Designing an antibody Fv against an eL8/eL30/eS12/Gadd45 domain protein

The target is a ribosomal protein eL8/eL30/eS12/Gadd45 domain-containing protein from Tissierellia bacterium: MDKALTLLGFARKAGNIVSGTEALQDALMKKQIHFLYIAHDCSQASLRQLLRQATNIPMTMHYSRDELAQATGMRPRNAYGVTNRKMALAMAQEMEQGGKSVGKNTSL

The starting Fv, with its heavy (H:) and light (L:) chains each numbered sequentially: VH: EVKLVESGGGLVQPGGSLKLSCATSGFTVNDYWMYWVRQNSEKRLEWVAFIADGTDVIFYADIVKGRFTISRDNAKNTLYLQMSRLKSEDTAMYYCTRGVELPVSPDEDVLVEADWGQGTLVTVSA VL: DIQMTQTTSSLSASLGDRVTISCRASQDVKKELNWYQQKPDGTVKLLIFYANRLQSGVPSRFSGSGSGTDYSLTISNLEQEDIATYFCQQSDMIPSTFGGGTKLEIL

The predicted pose of the binder on its target:
């Protein structure tokens, strides 16, 4: 298993994941999300909505819905937010070291 | 006038590398979703990669992940596709496209690849 | 991935004719269905977006229809410049996917 997915699994076991449309929107508004995994097989509308809401948060679209669900043991979702800043930093570093893209919406 | 001009295609052996460029004018490249789309010899079109507007949020097709890198240079208003470890199945015409938000109701837009360059041909052959 | 099917790979018609090109999606694409024209020189142009919306600068003899999984492009009063290959594209789900194309020849 990929190291960034392994870290996501650890975040799940530690209670540091938010998912589901309303819960994620609320956590984004409260600035509790520090890394965002977005399924690359989601709708374009969902992606555009998340990008508008997720300002200054590192995010990746490297993984499918099935990969993310398997790594977390959770229901398949379009996105999973990581609430622990230290874990989020480790995830971003693992993605970049593995040559996987990490984006950020810096629009104000 | 919106213009997209691809370049950098050519003949390359399997395992080789190429860097494609898409020089743009008439718009700011960072303000739009930008795509690479390819068309093979059987005329099948497929997305290769996109980079979302104002962000480095990037999608890659599974078959190119780890081999291709999309990027943009805002100072030069240019989109790039760095291709490595090329395979014969990467042989295609590569198009640069611009996503445009088009209204479909007073409060709803859709994102559509409304502007296409002329393409640049990549041939991967022994 | 959503599979897009254009069962007719080529068709022939006469100047002035009306033709209809079909496109079927493997699942509901919620009218996020676009049509493109590719001229013989490789130039690609958007004709129709959101199933039935005519792109700016496209002649009104082009029209689109459909919903759910079944969509069509109709070209009325065929003209010589309509010699091209026509592709449908769904833009609902990532990755966006294209039909195999329908080549139109004018006799």
């Amino acid at each position: 298993m990929d190291k960034a997915l392994t870290l996501l699994g650890f975040a799940r076991k530690a209670g540091n994941i938010v998912s589901g449309t309303e819960a994620l929107q609320d956590a984004l508004m409260k600035k509790q999300i520090h890394f965002l995994y977005i399924a690359h097989d989601c709708s374009q509308a969902s992606l555009r909505q998340l990008l508008r809401q997720a300002t200054n948060i590192p995010m990746t679209m490297h993984y499918s819905r099935d990969e993310l669900a398997q790594a977390t043991g959770m229901r398949p979702r379009n996105a999973y937010g990581v609430t622990n800043r230290k874990m989020a930093l480790a995830m971003a570093q693992e993605m970049e070291q593995g040559g996987k893209s990490v984006g950020k919406n810096t629009s104000l | 006038e919106v213009k997209l001009v691809e370049s950098g295609g050519g003949l390359v052996q399997p395992g080789g590398s190429l860097k494609l460029s898409c020089a743009t004018s008439g718009f700011t490249v960072n303000d739009y979703w930008m795509y690479w789309v390819r068309q093979n010899s059987e005329k099948r079109l497929e997305w290769v990669a996109f980079i979302a507007d104002g962000t480095d949020v990037i999608f890659y097709a599974d078959i190119v992940k780890g081999r291709f890198t999309i990027s943009r240079d805002n100072a030069k208003n240019t989109l790039y596709l760095q291709m490595s470890r090329l395979k014969s199945e990467d042989t295609a015409m590569y198009y640069c496209t611009r996503g445009v938000e088009l209204p479909v109701s007073p409060d709803e837009d859709v994102l559509v690849e409304a502007d296409w360059g002329q393409g640049t041909l990549v041939t991967v052959s022994a | 991935d959503i599979q897009m099917t254009q069962t007719t790979s080529s068709l022939s018609a006469s100047l002035g004719d009306r033709v209809t090109i079909s496109c079927r999606a493997s699942q509901d694409v919620k009218k996020e269905l676009n049509w493109y024209q590719q001229k013989p020189d490789g130039t690609v142009k958007l004709l129709i977006f959101y199933a039935n919306r005519l792109q700016s600068g496209v002649p009104s003899r082009f029209s689109g229809s459909g919903s759910g999984t079944d969509y069509s492009l109709t070209i009325s009063n065929l003209e010589q410049e309509d010699i091209a290959t026509y592709f449908c594209q769904q833009s609902d789900m990532i990755p966006s996917t294209f039909g195999g194309g329908t080549k139109l020849e004018i006799l």

All structures and binding effects here are computed predictions, not experimental measurements.

What does L:S91→N do in CDR-L3? Predicted binding is essentially unchanged. Serine hydrogen-bonds to target Q44 through its backbone, while asparagine bonds to and rests against the same residue. One polar contact seems as good as the other, and the starting Fv remains the working design.

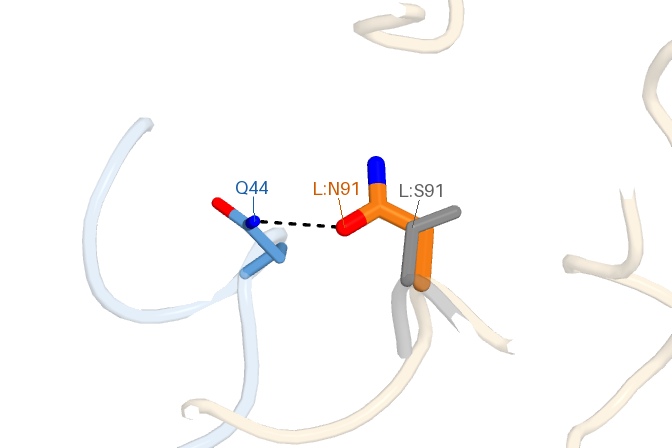
L:S91→N beside target Q44, with the old side chain gray, the new one orange and target residues blue. Throughout, dashed lines are the polar contacts of just the one model drawn; the discussion ignores those that don't recur across predictions.

What happens with H:D56→T + H:F59→W + H:E108→S? This mutant is predicted to bind more tightly. In CDR-H2, H:D56 only grazed the target, whereas threonine pairs backbone to backbone with target K104. Tryptophan keeps phenylalanine's contact with target H40, reaches M61 and adds hydrogen bonds to H40, which its ring NH can help supply. H:108, in CDR-H3, has no lasting contact either way. The credit cannot be divided, and all three edits enter the working design.

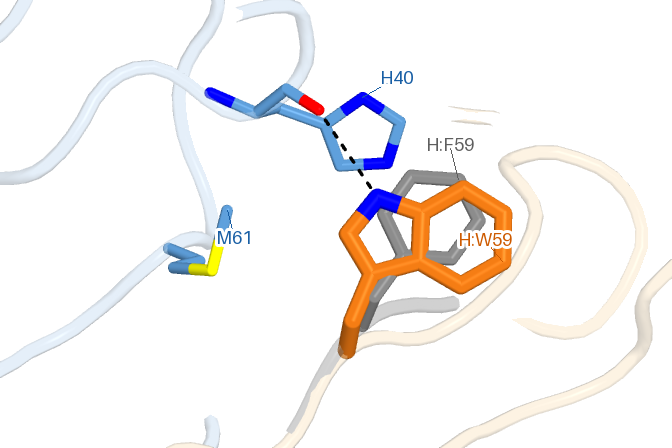
H:F59→W with target H40 and M61.

How does L:I94→T fare in CDR-L3? The predicted effect is positive. Isoleucine lay against target C42, S43, Q44 and L47. Threonine gives up that packing but keeps the backbone pairing with C42, touches D41 and adds a hydrogen bond to the C42 backbone. A small hydroxyl plausibly suits this loop's exposed backbone, and the edit is kept.

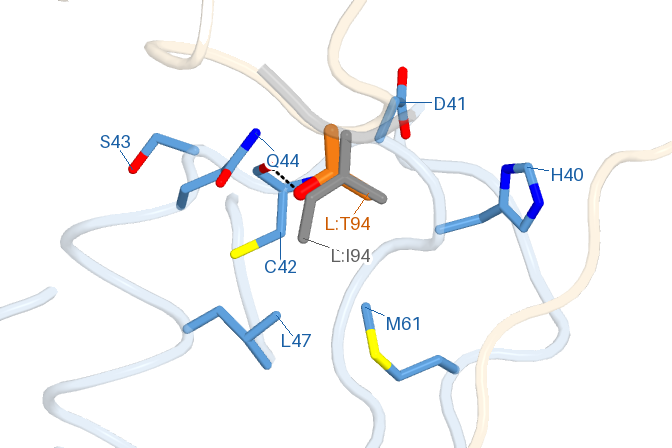
L:I94→T with target H40 to Q44, L47 and M61.

What about H:G54→K + H:W59→F + H:L102→M? The combination is predicted to impair binding. Phenylalanine still meets target H40 and M61 but loses tryptophan's hydrogen bonds. Lysine, in CDR-H2, only brushes target N105 and T106, and H:102 in CDR-H3 makes no stable contact before or after. The lost bonds are a possible cause, though not an isolated one. None of these edits is kept.

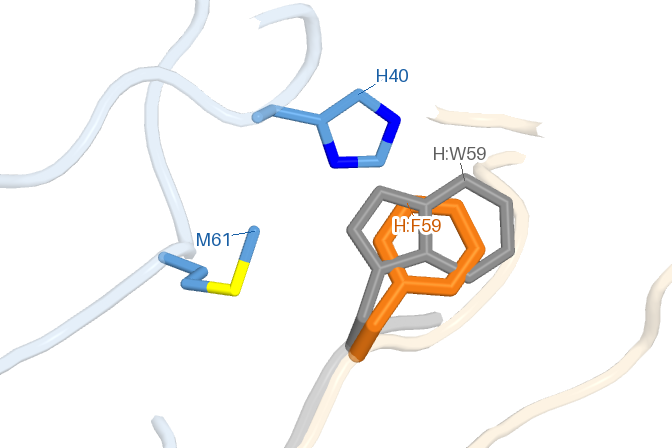
H:W59→F with target H40 and M61.

What follows from L:S96→A in CDR-L3? The predicted effect is neutral. Removing the hydroxyl removes a hydrogen bond to target Q44, but the backbone of L:S91 regains its own bond to that residue, perhaps compensating. The working design keeps serine.

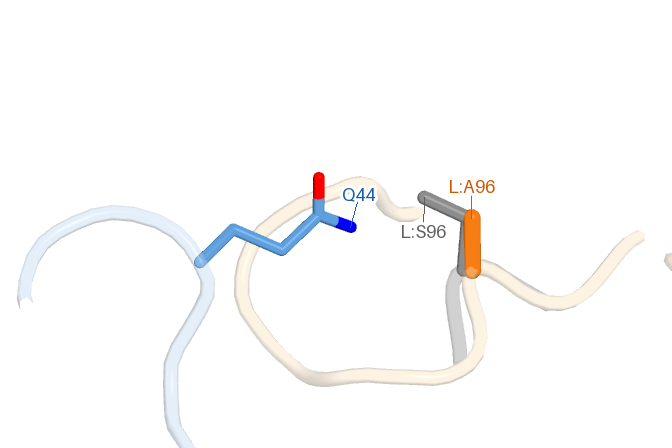
L:S96→A beside target Q44.

What comes of H:D109→G + L:S91→A + L:P95→K? This mutant is predicted to bind far more weakly, and it cannot be placed reliably on the target. H:D109, in CDR-H3, had held target R48 by a salt bridge and a backbone hydrogen bond, while the two CDR-L3 residues hardly reached Q44. Losing the charge pair could matter, as could loosening loops by adding glycine and removing proline. The causes cannot be separated, and all three edits are dropped.

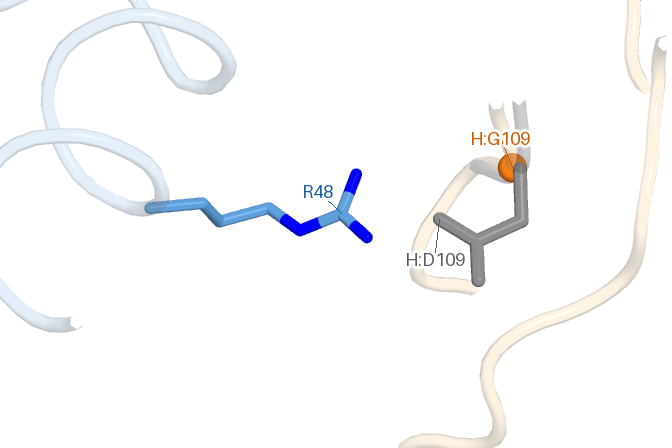
H:D109→G near target R48, with the mutant laid onto the earlier design's pose.

What does H:G54→L do by itself? It is predicted to impair binding. Glycine skims target N105 to S107, and leucine gains no real hold there. The contacts leave the loss unexplained, but both mutants with a side chain here fare worse, so this CDR-H2 turn may need glycine's small size or backbone freedom. Glycine stays.

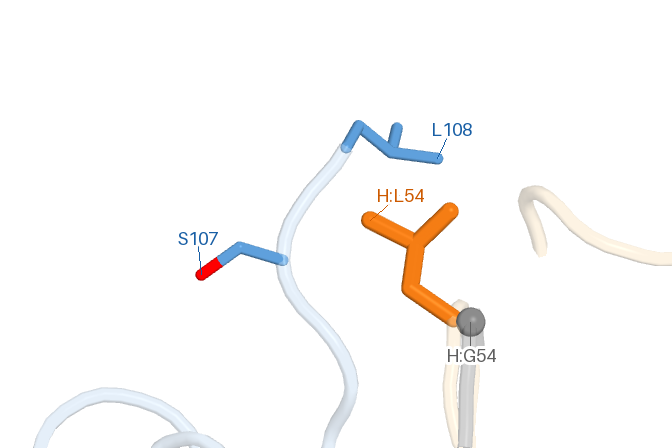
H:G54→L near target S107 and L108.

And L:S96→N? The predicted effect is strongly negative. Asparagine loses serine's bond to target Q44, but so did alanine, at no cost. This time L:D92 also loses its backbone pairing with Q44, which now meets H:W33 and H:Y35, while H:F50 and H:W59 leave target M61. The larger side chain probably disturbs the fit around it, and the edit is discarded.

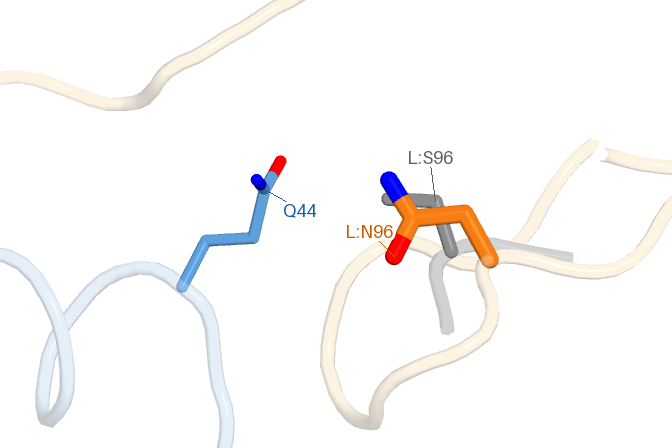
L:S96→N beside target Q44.

How does L:D92→Q turn out in CDR-L3? The mutant is predicted to bind much more weakly. The backbone pairing with target Q44 survives, so the local contact offers no explanation. Farther away, H:F50 loses target L47, and H:T56 and H:V57 lose contacts with K104, although H:E101 gains a salt bridge to R52. Aspartate's charge or shortness may help set the binding geometry, and it stays.

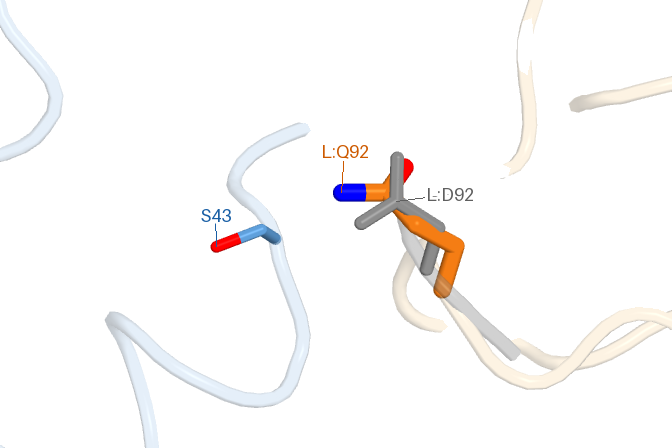
L:D92→Q near target S43.

What is the effect of H:V57→T in CDR-H2? It is predicted to impair binding severely, leaving no dependable model of the complex. Valine sits against target L51, M59 and M61, and also meets G103 and K104. Threonine has nearly the same shape but replaces a methyl with a hydroxyl, which is probably costly to bury on this greasy patch. Valine is retained.

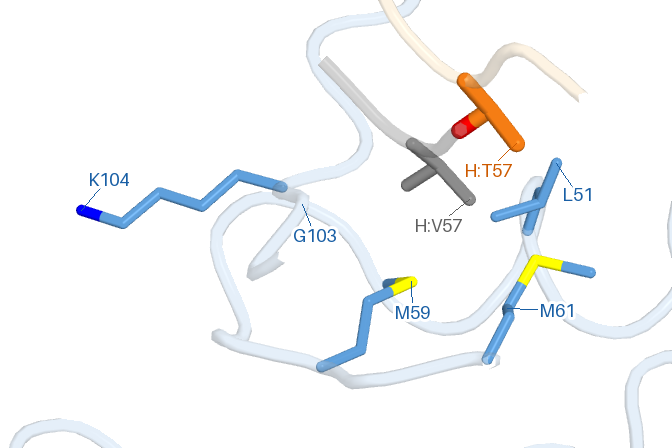
H:V57→T with target L51, M59, M61, G103 and K104.

What about H:T55→Y, in the same loop? The predicted effect is strongly negative, and the mutant's placement is uncertain. Threonine rests against target N105. A large aromatic ring may not fit beside this stretch of target chain, though no trustworthy structure shows a clash. The working design is unchanged.

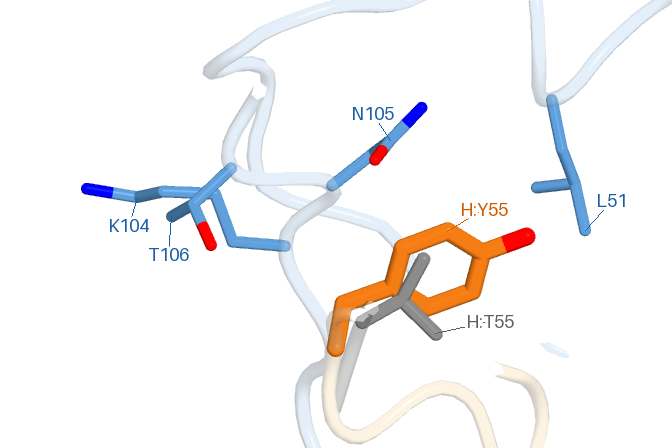
H:T55→Y with target L51, K104, N105 and T106.

What does H:D53→K do, also in CDR-H2? It is predicted to improve binding. Neither residue holds a steady contact with the target, so direct interactions do not explain the gain. Reversing the charge might alter the loop's preferred shape or its wider electrostatics. Lysine joins the working design.

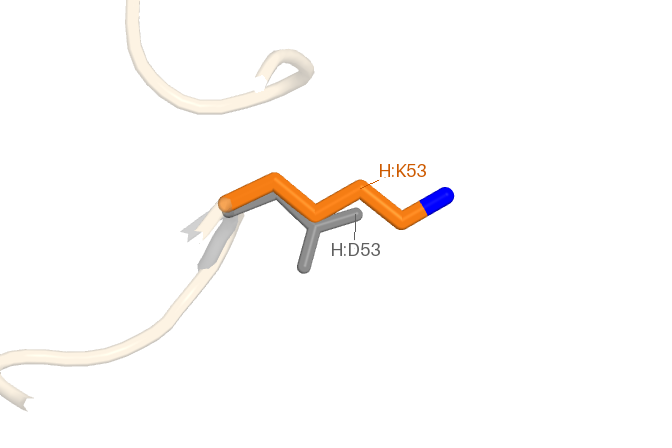
H:D53→K, with no target residue close enough to be drawn.

How does H:V57→L fare? Predicted binding stays about level. Leucine keeps target L51, M59 and M61 and trades G103 and K104 for T60, while H:G54 gains backbone bonds to T106 and S107. Set beside the threonine result, this suggests that nonpolar character matters more here than exact shape. The working design keeps valine.

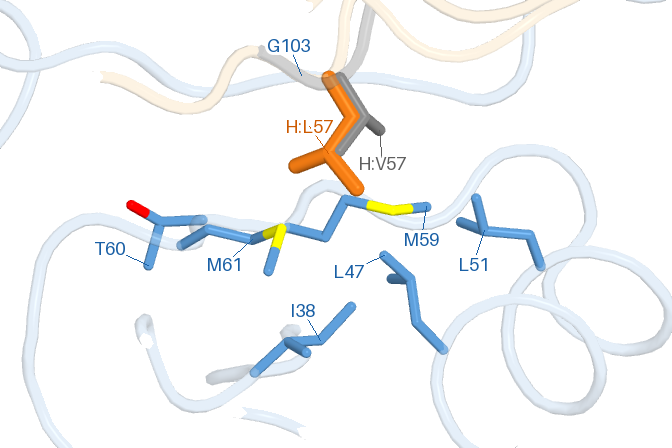
H:V57→L with target residues including L47, L51, M59, T60 and M61.

What happens with H:T55→L? The mutant is predicted to bind more weakly. Leucine exchanges threonine's contact with target N105 for a backbone pairing with K104. Meanwhile H:G54 loses its bond to target S107, H:T56 loses a bond to K104, and H:V57 leaves G103. As may be true of tyrosine, extra bulk seems to unsettle the neighbours, so threonine stays.

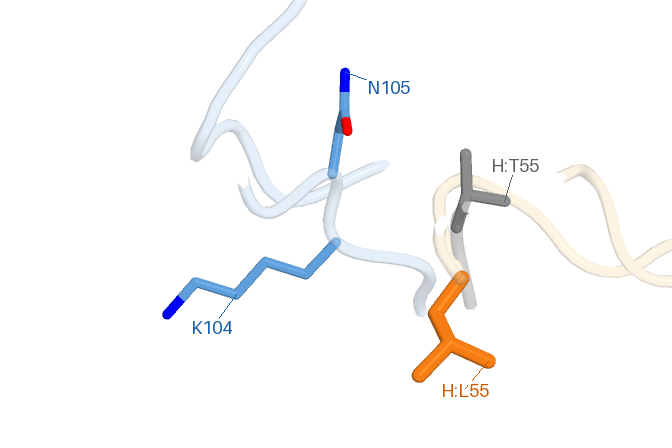
H:T55→L with target K104 and N105.

What does the reversal L:T94→I do? The predicted effect is about neutral. Isoleucine recovers its packing against target C42 to Q44 and L47, but threonine's extra bond to C42 disappears, as do the bonds from L:M93 and L:S96 to Q44. Threonine's earlier advantage does not reappear now that H:K53 is present, so it may depend on context or be less firm than it looked. Threonine is kept.

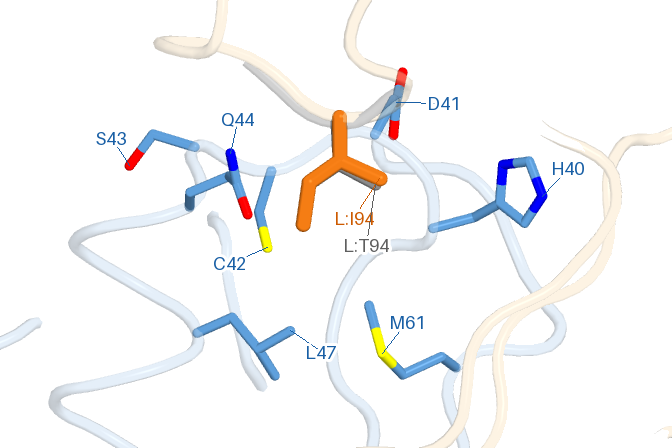
L:T94→I with target H40 to Q44, L47 and M61.

The best design overall carries H:D53→K + H:D56→T + H:F59→W + H:E108→S + L:I94→T. It is predicted to bind far more tightly than the starting Fv, with a confidently modelled interface.

Its sequences are: VH: EVKLVESGGGLVQPGGSLKLSCATSGFTVNDYWMYWVRQNSEKRLEWVAFIAKGTTVIWYADIVKGRFTISRDNAKNTLYLQMSRLKSEDTAMYYCTRGVELPVSPDSDVLVEADWGQGTLVTVSA VL: DIQMTQTTSSLSASLGDRVTISCRASQDVKKELNWYQQKPDGTVKLLIFYANRLQSGVPSRFSGSGSGTDYSLTISNLEQEDIATYFCQQSDMTPSTFGGGTKLEIL

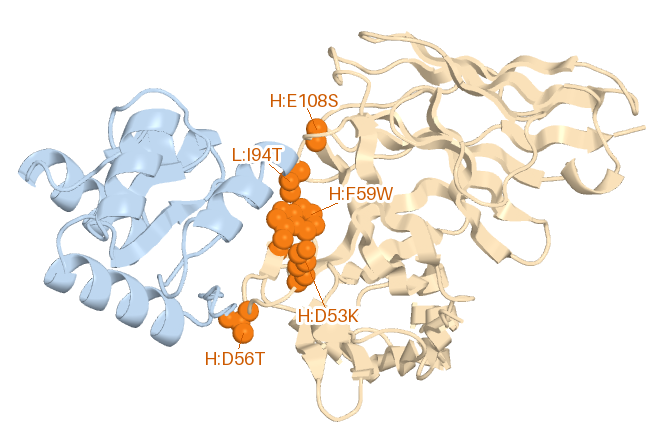
The whole final complex, with the target pale blue, the binder pale orange and side chains that differ from the start as orange spheres.

So what does this target want from a binder? The predictions favor nonpolar cover for its L47, L51, M59 and M61, supplied by H:W33, H:F50 and a valine or leucine at H:57. Beside that patch, the best design meets target H40 with H:W59, an aromatic that can hydrogen-bond, and H62 with H:K65. Target R48 is met by the acidic H:E101 and H:D109, along with H:L111.

Along target K104 to S107, the predictions favor a compact CDR-H2 with glycine at H:54 and threonine at H:55, with H:T56 supplying backbone bonds and lysine preferred to aspartate at H:53. At target D41 to Q44, they favor CDR-L3 backbone pairing, with aspartate at L:92, threonine or isoleucine at L:94, and serine or alanine at L:96. They argue against a polar group at H:57, added bulk at H:54, H:55 or L:96, glutamine at L:92, and changing H:D109, L:S91 and L:P95 together.